The target was a DRTGG domain-containing protein, possibly represented by a single domain.

Target sequence: MRFPDISSCLECEEYHRGEAYESAVVEYVTAGDLMSEVLVFDKENLLLITALNSEQTLRTAHVVDALGVVLVNGKRPSDAMIKLASEMGISLLSTKKTLFDTCVALHYLISKAECGA

Starting antibody Fv, with VH and VL each numbered sequentially: VH: DVQLQESGPSLVKPSQTLSLTCSVTGDSITSTSRSWIRKFPGNRLEYMGYVRSLGGTYYNPSLKSRISITRDTSKNQYYLDLNSVTTEDTATYYCANHPGRYWGQGTLVTVSA VL: DIVLTQSPATLSVTPGNSVSLSCRASQSISGFLHWYQQKSHESPRLLIKAASFRESGIPSRFSGSGSGTDFTLSINSVETEDFGMYFCQQKYSQSQTFGGGTKLEIK

Here is the predicted structure of the unmutated complex.
Amino acid sequence: MRFPDISSCLECEEYHRGEAYESAVVEYVTAGDLMSEVLVFDKENLLLITALNSEQTLRTAHVVDALGVVLVNGKRPSDAMIKLASEMGISLLSTKKTLFDTCVALHYLISKAECGA
Amino acid sequence: DVQLQESGPSLVKPSQTLSLTCSVTGDSITSTSRSWIRKFPGNRLEYMGYVRSLGGTYYNPSLKSRISITRDTSKNQYYLDLNSVTTEDTATYYCANHPGRYWGQGTLVTVSA
Amino acid sequence: DIVLTQSPATLSVTPGNSVSLSCRASQSISGFLHWYQQKSHESPRLLIKAASFRESGIPSRFSGSGSGTDFTLSINSVETEDFGMYFCQQKYSQSQTFGGGTKLEIK
């Protein structure tokens, strides 16, 4: 999956586009609000899906070397979060979808290369 | 198996540029951010900086005007350049992945007239 | 910069006994602290990530605890291969820093 397809599929508001946004390939997705469980994740080219609208989300994403973060439930990150995302080179997006609906939409995108099809 | 190996000169004269190479096998250098760390005599460790999977860099502010970290993805190598070295830059230099799981064996660089 | 103070500087222990090593941060770093072991002539080895999560392949006698400013590495029933240097590292900020180290040596 690439970020433009993810953003289109999830109808995202884009708060920061990381370096090489259009060409970066997301290979793994983890979803959840417990950052302690994210911190043990051991996969490359990671996308984090979470409702946790906090600077700690970006710091966690940085530690695990995630490519991007999608905030669910229409959450709007603070200016401080956007600045951290920019400094860390991490894509920061938001969707109005719930966590469950976001995971379902991305599952379809992975398995069919199309959103909702 | 992932392996990192530092290479470069063991002796550098003051005011010259220290240039090191990290060669990576068993993994693509773009799979994680790639770091340089050094250990001074007396066991003090200093984080020097990193290059991200997508090419962005971070440099320790204490080194910012002197340090450059670059990469060559076709060779699966990344590089440290430290300009205008002094005897205080004498240290063992390590390359490592960002999470800190994989480290090179380290290379001692002595800066001496 | 965030200063990490490790204590004691040297800790002498008889194999089989348990020890605790301290790392104190100059400001809150939440849980973003890593612990490393470094033996003579070796590179650092990651033991504990994010204060309390043991890295794969690390023996269960190693454990980490703490949050905020005070962190502890515990070694239950120290074995002879455990002697060496131990460093903490904070990854809370991009200006990552290391502690000064604790030397664990045989009594």

All structures and effects on binding described here were computed, and none was measured in a laboratory.

## Variant 1: VH position 54

The mutation VH p.Leu54Gly removed a CDR-H2 side chain that lay against target Glu19, Ala20, Ala24 and Leu67. The variant was expected to be a stronger binder than the starting design and became the parent. Gly54 only grazed Glu19 and Ala20, but VH Ser31 gained a hydrogen bond to target Glu44, and VH Arg52 settled against Glu19 while losing its bond to the target Met88 backbone. A small, flexible residue may have let the loop seat more favorably.

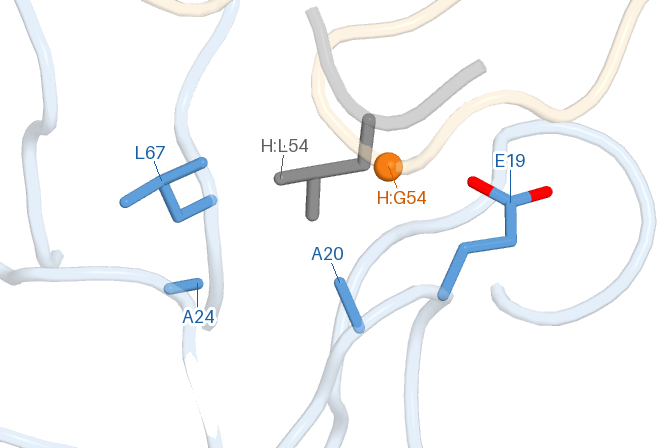
VH p.Leu54Gly near target Glu19, Ala20, Ala24 and Leu67, with the old side chain in gray, the new residue in orange and the target in blue. Here and below, any dashes link polar atoms that lie close in one sampled model; the text counts only contacts that most of the models share.

## Variant 2: VH position 50

VH p.Tyr50Leu replaced a CDR-H2 ring that brushed target His62. This was expected to be about as strong a binder as the parent, which was retained. Leucine made no lasting target contact, suggesting that the ring's marginal contact had contributed little.

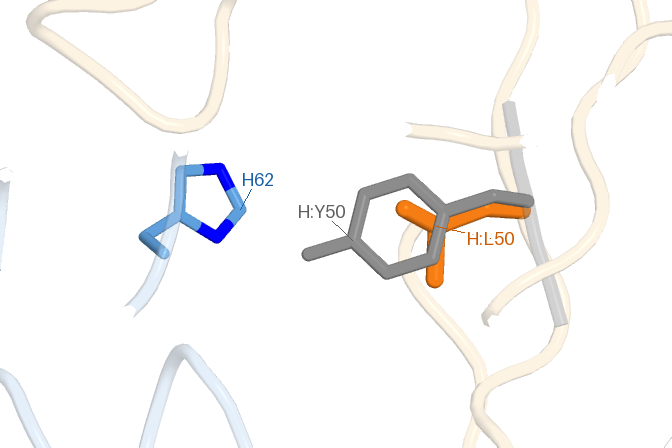
VH p.Tyr50Leu beside target His62.

## Variant 3: VL position 53

In CDR-L2, VL p.Phe53Ser removed a ring resting on target Ser36, Leu39 and Val40. An equally strong binder was expected, and the parent stood. Serine scarcely reached Val40, but VH Tyr50 now met target His62 and VL Phe32 met target Gln56, perhaps compensating for the lost hydrophobic contact.

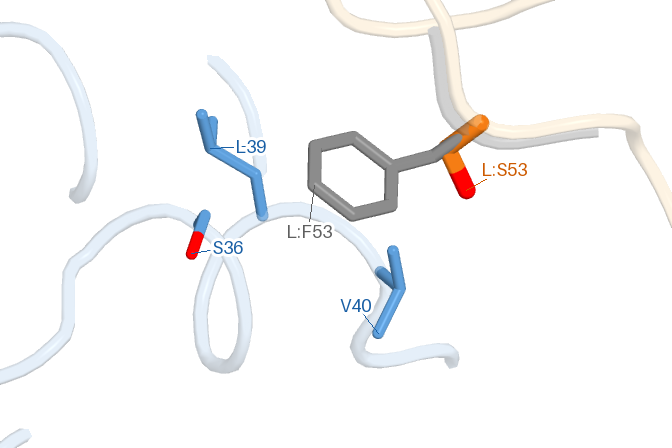
VL p.Phe53Ser near target Ser36, Leu39 and Val40.

## Variant 4: VH position 52

VH p.Arg52Ala truncated a CDR-H2 arginine that formed a salt bridge with target Glu19 and lay along Met88 and Gly89. The variant was expected to be a much weaker binder and was dropped. Its complex could not be modelled reliably, so no new contacts could be assigned. Losing both charge and reach probably removed an anchor of the interface.

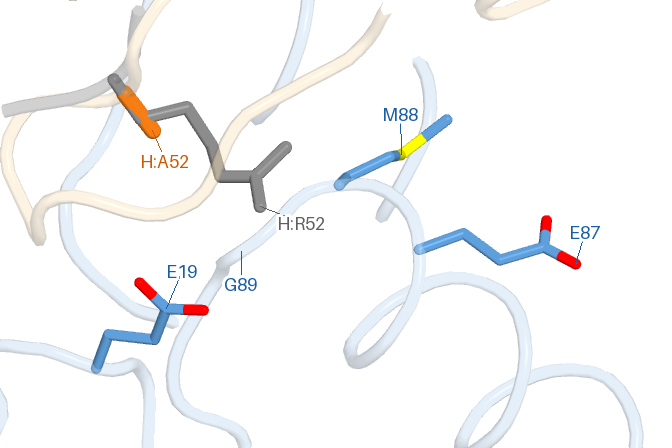
VH p.Arg52Ala with target Glu19, Glu87, Met88 and Gly89.

## Variant 5: VL position 92

VL p.Tyr92Asp altered a CDR-L3 residue that pressed against target Arg59 and hydrogen-bonded to it through the backbone. A much weaker binder was expected, so the parent was kept. The backbone bond survived, but the side-chain contact vanished without a salt bridge replacing it, and VL Lys91 left target Val63. Arg59 apparently suited a broad aromatic surface better than a short carboxylate, despite the opposite charges.

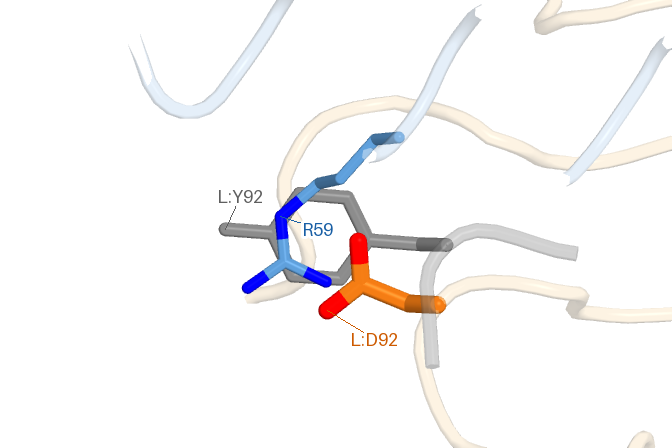
VL p.Tyr92Asp beside target Arg59.

## Variant 6: VH position 52

VH p.Arg52Lys kept the positive charge of the residue contacting target Glu19, Met88 and Gly89. Expected to be a weaker binder, this variant was also set aside. Lysine still lay on Met88 and Gly89 and bonded to the Met88 backbone, but its salt bridge went to target Asp65 instead of Glu19. As lysine fared better than alanine, a long cationic side chain seemed useful, with arginine's guanidinium better placed to reach Glu19.

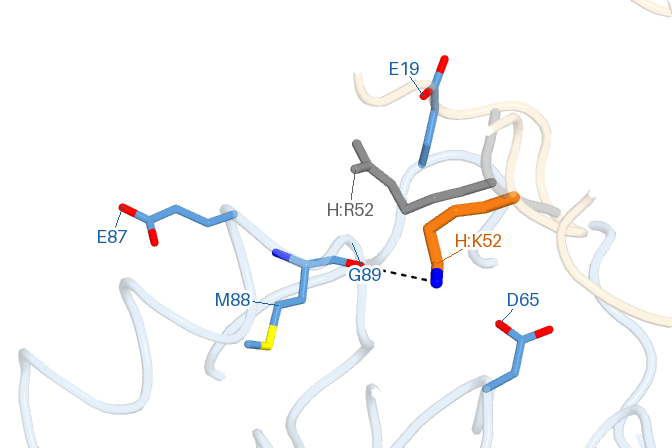
VH p.Arg52Lys among target Glu19, Asp65, Met88 and Gly89.

## Variant 7: VH positions 31, 32, 53 and 98

This variant combined VH p.Ser31Asn, p.Thr32Ser, p.Ser53Lys and p.His98Phe. In the parent, Ser31 hydrogen-bonded to target Glu44 and Thr32 to Asp65, while Ser53 grazed Leu67. His98 lay against target His62 and Asp65 and bonded to the His62 backbone.

The combination was expected to be a stronger binder, and all four mutations were carried forward. Asn31 touched Glu44 and bonded to target Asn45, Ser32 kept the Asp65 bond, and Phe98 covered His62 and Asp65 without a hydrogen bond. Lys53 rested on Leu67 and engaged Asp65 through a salt bridge and a bond to its backbone. Added positive charge plausibly suited this acidic patch, although no mutation could be credited individually.

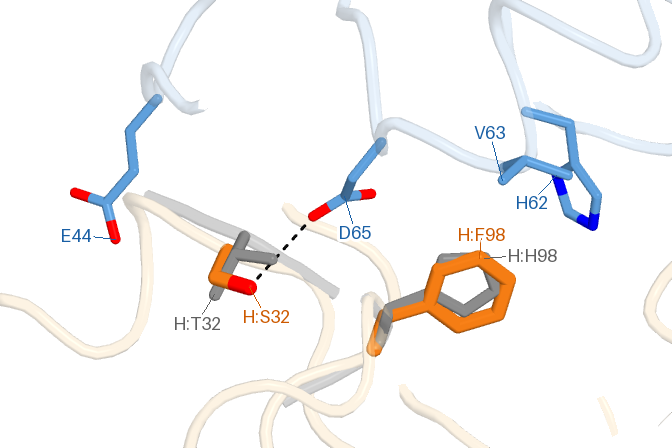
VH p.His98Phe and p.Thr32Ser near target Glu44, His62, Val63 and Asp65.

## Variant 8: VL position 33

VL p.Leu33Phe enlarged a CDR-L1 residue with no persistent target contact. The variant was expected to be neither a stronger nor a weaker binder and was not adopted. Phe33 also stayed clear of the target. Nearby, VL Phe32 gained contact with target Leu39 as VL Phe53 lost it, among other shifts that may have cancelled out.

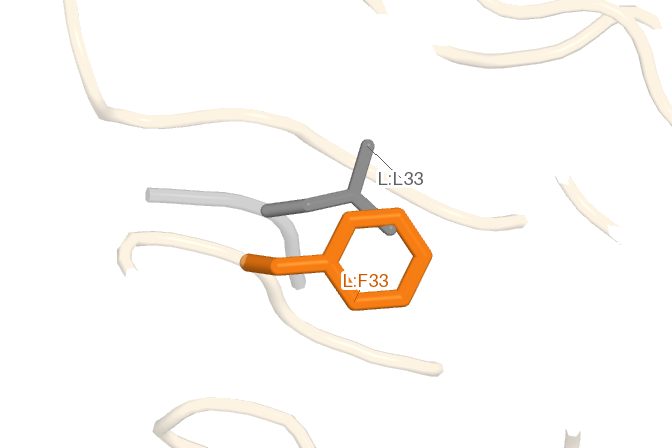
The site of VL p.Leu33Phe, with no target residue close enough to be drawn.

## Variant 9: VH positions 50, 98 and 101, and VL position 53

VH p.Tyr50Thr, p.Phe98Ile and p.Arg101Lys were introduced with VL p.Phe53Trp. VH Tyr50 had skimmed target His62, VH Phe98 had covered His62 and Asp65, and VH Arg101 had formed a salt bridge with Asp42. VL Phe53 had rested on target Ser36, Leu39 and Val40.

The result was expected to be a much weaker binder and was discarded. None of the new VH residues held a target contact, and VL Trp53 kept only Val40. VH Ser32 and Pro99 also lost Asp65, although VL Lys91 gained His62 and Val63. Since VH 50 and VL 53 had tolerated other substitutions, the CDR-H3 mutations were the likelier cause, but this was not isolated.

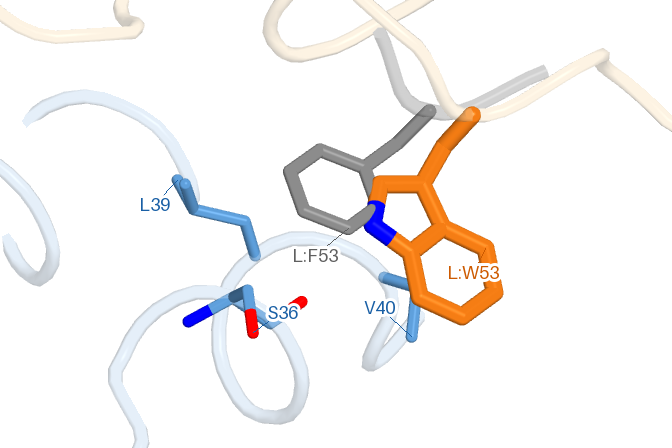
VL p.Phe53Trp near target Ser36, Leu39 and Val40.

## Variant 10: VH position 101

VH p.Arg101Glu reversed the charge of the CDR-H3 residue paired with target Asp42. It was expected to yield a weaker binder, and the parent remained. Glutamate found no stable partner, probably because it could not replace the salt bridge and placed negative charge near an acidic loop.

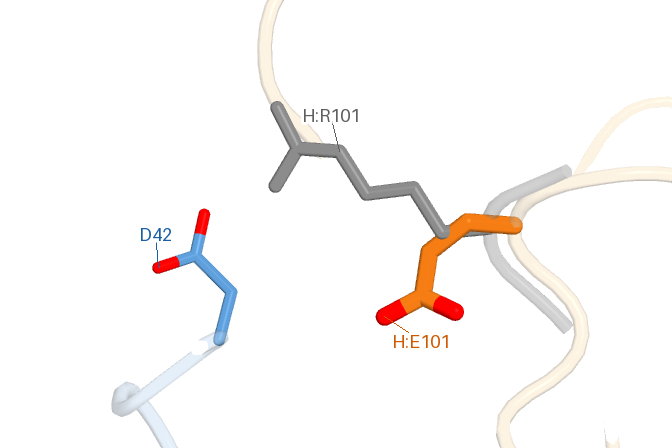
VH p.Arg101Glu near target Asp42.

## Variant 11: VH position 27

VH p.Asp27Ser neutralized a CDR-H1 carboxylate close to the like-charged target Glu44. The variant was expected to be a comparable binder and was not taken further. Serine hydrogen-bonded to Glu44, so the contacts looked more favorable and did not explain the unchanged outcome.

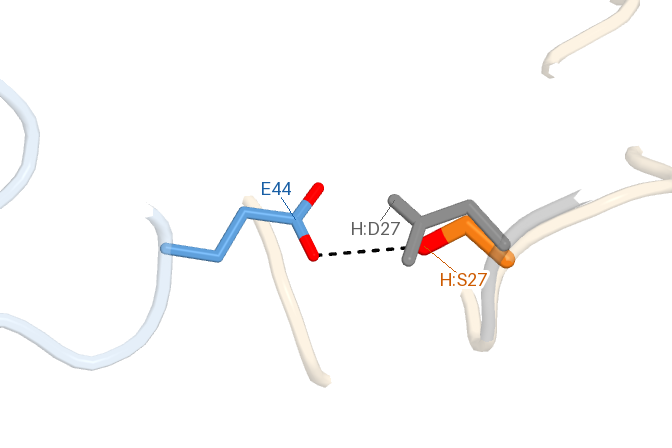
VH p.Asp27Ser beside target Glu44.

## Variant 12: VL position 94

In CDR-L3, VL p.Gln94Met replaced a glutamine that hydrogen-bonded to the backbone of target Glu87. A stronger binder was expected, and this became the parent. Methionine lightly touched target His62, Glu87 and Met88, while VH Tyr50 gained a hydrogen bond to His62. A flexible nonpolar side chain may have suited the surroundings of Met88, though such light contacts left the reason uncertain.

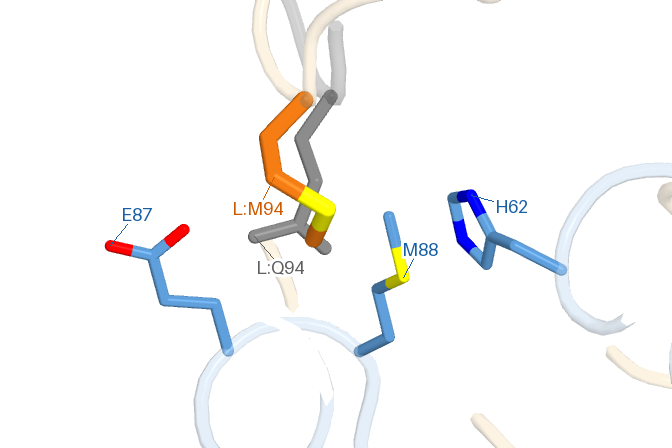
VL p.Gln94Met near target His62, Glu87 and Met88.

## Variant 13: VH position 55

VH p.Gly55Arg added a long cationic side chain where CDR-H2 just reached target Glu19. The variant was expected to be a weaker binder and was not retained. Arginine came no closer to pairing with Glu19, and VH Tyr50 lost its bond to target His62. The loop may have depended on the backbone freedom of glycine.

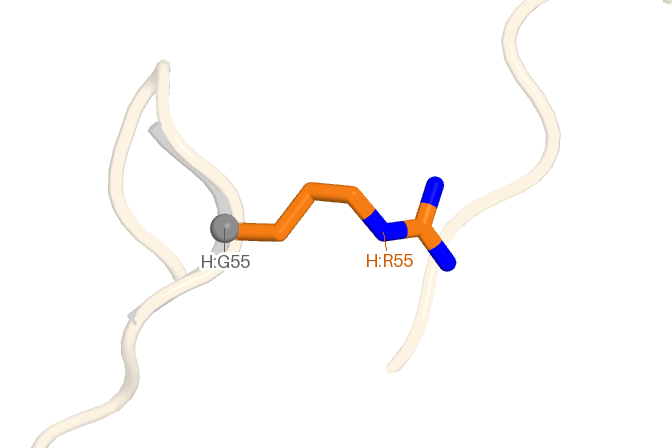
The site of VH p.Gly55Arg, with no target residue close enough to be drawn.

## Variant 14: VH positions 31, 33 and 98, and VL position 32

VH p.Asn31Lys, p.Ser33His and p.Phe98Asn were combined with VL p.Phe32Tyr. VH Asn31 had contacted target Glu44 and Asn45, VH Ser33 had bonded to Asp65 through both backbone and side chain, and VH Phe98 had lain over His62 and Asp65. VL Phe32 had rested on target Arg59, Thr60 and Val63.

Together they were expected to make a much weaker binder, and none was kept. Lys31 lost Asn45, His33 bonded to Asp65 only through its side chain, and Asn98 traded the ring's contacts for a bond to the Val63 backbone. VH Ser32 and Pro99 lost Asp65 too. VL Tyr32 preserved the old contacts and added bonds to Thr60 and the target Gln56 backbone. Disruption around Asp65 plausibly outweighed these additions, though the individual effects were inseparable.

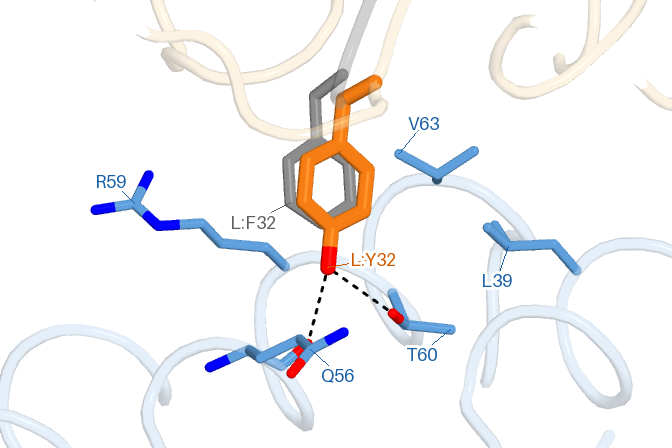
VL p.Phe32Tyr with target Gln56, Arg59, Thr60 and Val63.

## Variant 15: VH position 99

VH p.Pro99Lys replaced a CDR-H3 proline that sat against target Asp65. This variant was expected to be a stronger binder and took over as parent. Lysine lay along target Val64 and Asp65 and formed a salt bridge with Glu44. VH Lys53 also paired with Glu44, and VH Ser32 moved its hydrogen bond there from Asp65. The gain probably came from better charge complementarity with no loss of contact between position 99 and Asp65.

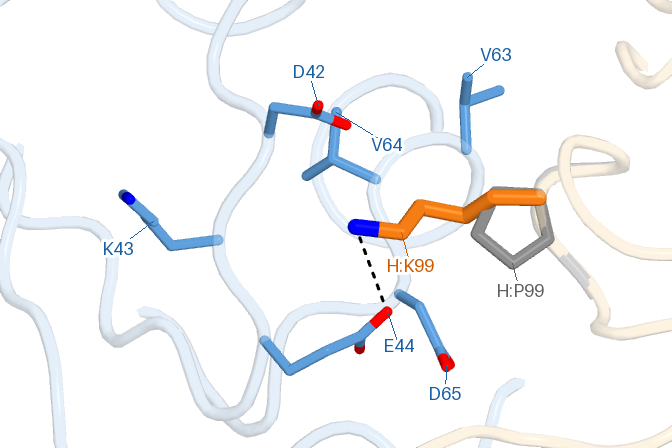
VH p.Pro99Lys near target Glu44, Val64 and Asp65.

## Variant 16: VH positions 52 to 54 and VL position 94

VH p.Arg52Lys, p.Lys53Ser and p.Gly54Asn accompanied VL p.Met94Gln. VH Arg52 had engaged target Glu19, Glu87, Met88 and Gly89, VH Lys53 had bridged Glu44 and Asp65, and VH Gly54 had skirted Glu19 and Ala20. VL Met94 had lain against target His62, Glu87 and Met88.

A weaker binder was expected, leaving the parent in place. Lys52 kept only Gly89, while Ser53 bonded to target Asn45, Asn54 to the Glu19 backbone and Gln94 to the Glu87 backbone. These neutral bonds apparently did not offset the lost salt bridges. Lys52 and Gln94 had each been less favorable in single comparisons, but their shares here were unknown.

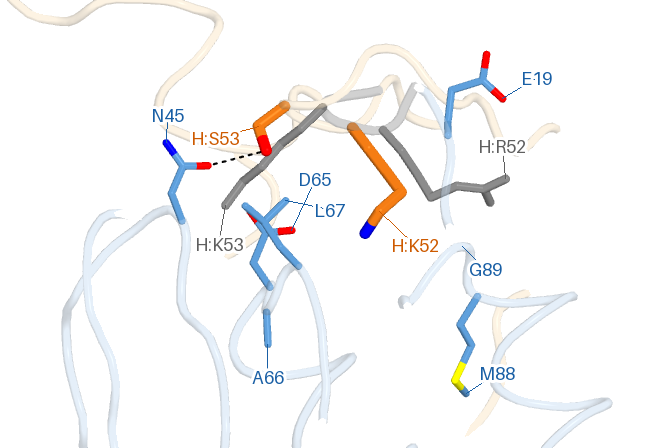
VH p.Arg52Lys and p.Lys53Ser near target Glu19, Asn45, Asp65, Met88 and Gly89.

## Variant 17: VH position 31

VH p.Asn31His changed a CDR-H1 residue that by now only brushed target Glu44 and Asn45. Expected to be a similarly strong binder, the variant did not displace the parent. Histidine touched Glu44 and hydrogen-bonded to target Glu27, contacts that may have been too peripheral to matter.

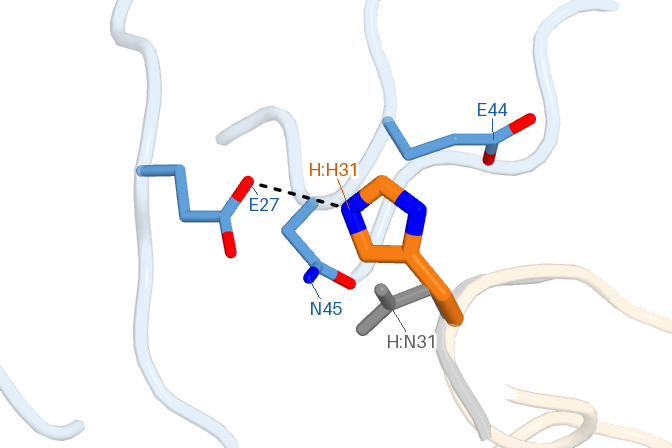
VH p.Asn31His near target Glu27, Glu44 and Asn45.

## Variant 18: VL position 52

VL p.Ser52Thr added a methyl group to a CDR-L2 residue that held no regular contact with the target. An equivalent binder was expected, and the parent was kept. Threonine likewise stayed off the target, consistent with a position outside the interface.

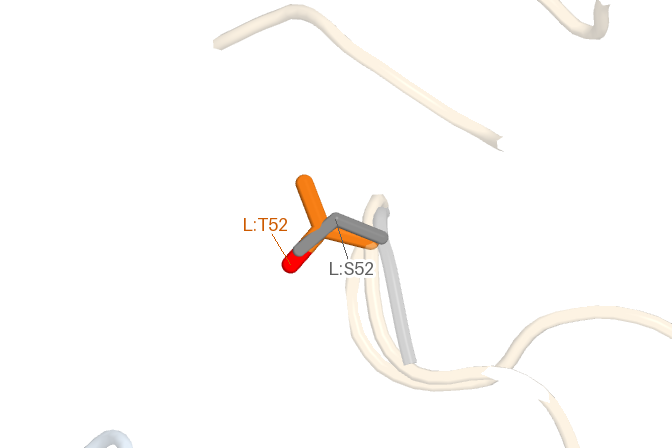
The site of VL p.Ser52Thr, with no target residue close enough to be drawn.

## The final design and the target's preferences

Variant 15 was the best overall. It carried VH p.Ser31Asn, p.Thr32Ser, p.Ser53Lys, p.Leu54Gly, p.His98Phe and p.Pro99Lys, together with VL p.Gln94Met. Its interface was modelled with confidence, and it was expected to be a much stronger binder than the starting design.

Final sequence: VH: DVQLQESGPSLVKPSQTLSLTCSVTGDSITNSSRSWIRKFPGNRLEYMGYVRKGGGTYYNPSLKSRISITRDTSKNQYYLDLNSVTTEDTATYYCANFKGRYWGQGTLVTVSA VL: DIVLTQSPATLSVTPGNSVSLSCRASQSISGFLHWYQQKSHESPRLLIKAASFRESGIPSRFSGSGSGTDFTLSINSVETEDFGMYFCQQKYSMSQTFGGGTKLEIK

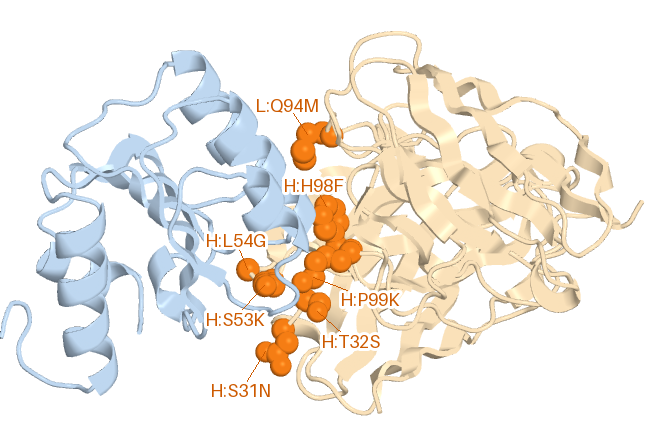
The whole final complex, with the target in pale blue, the binder in pale orange and the side chains that differ from the start as orange spheres.

The predictions favored long, positively charged side chains facing the target's acidic loops: arginine at VH 52 for Glu19, lysine at VH 99 for Glu44 and, on evidence from combined mutations, lysine at VH 53 for Glu44 and Asp65. Serines at VH 32 and 33 supplied hydrogen bonds to the same patch, and glycine was preferred at VH 54 and 55. Arginine was preferable to glutamate at VH 101, although its salt bridge with target Asp42 was not among the final contacts.

Along the target helix from Arg59 to Val63, the favored design placed aromatic rings at VL 92, VL 32 and VH 98, with only the first tested in isolation. Methionine was preferred at VL 94, beside target Met88. The single substitutions tried at VH 27, 31 and 50 and at VL 33, 52 and 53 made little difference.

The predictions argued against replacing VH Arg52, even with lysine, against acidic residues at VL 92 or VH 101, and against combinations that loosened the hold on target Asp65. Added charge appeared to help where it reached a partner, and extra hydrogen bonds alone did not ensure a stronger predicted binder.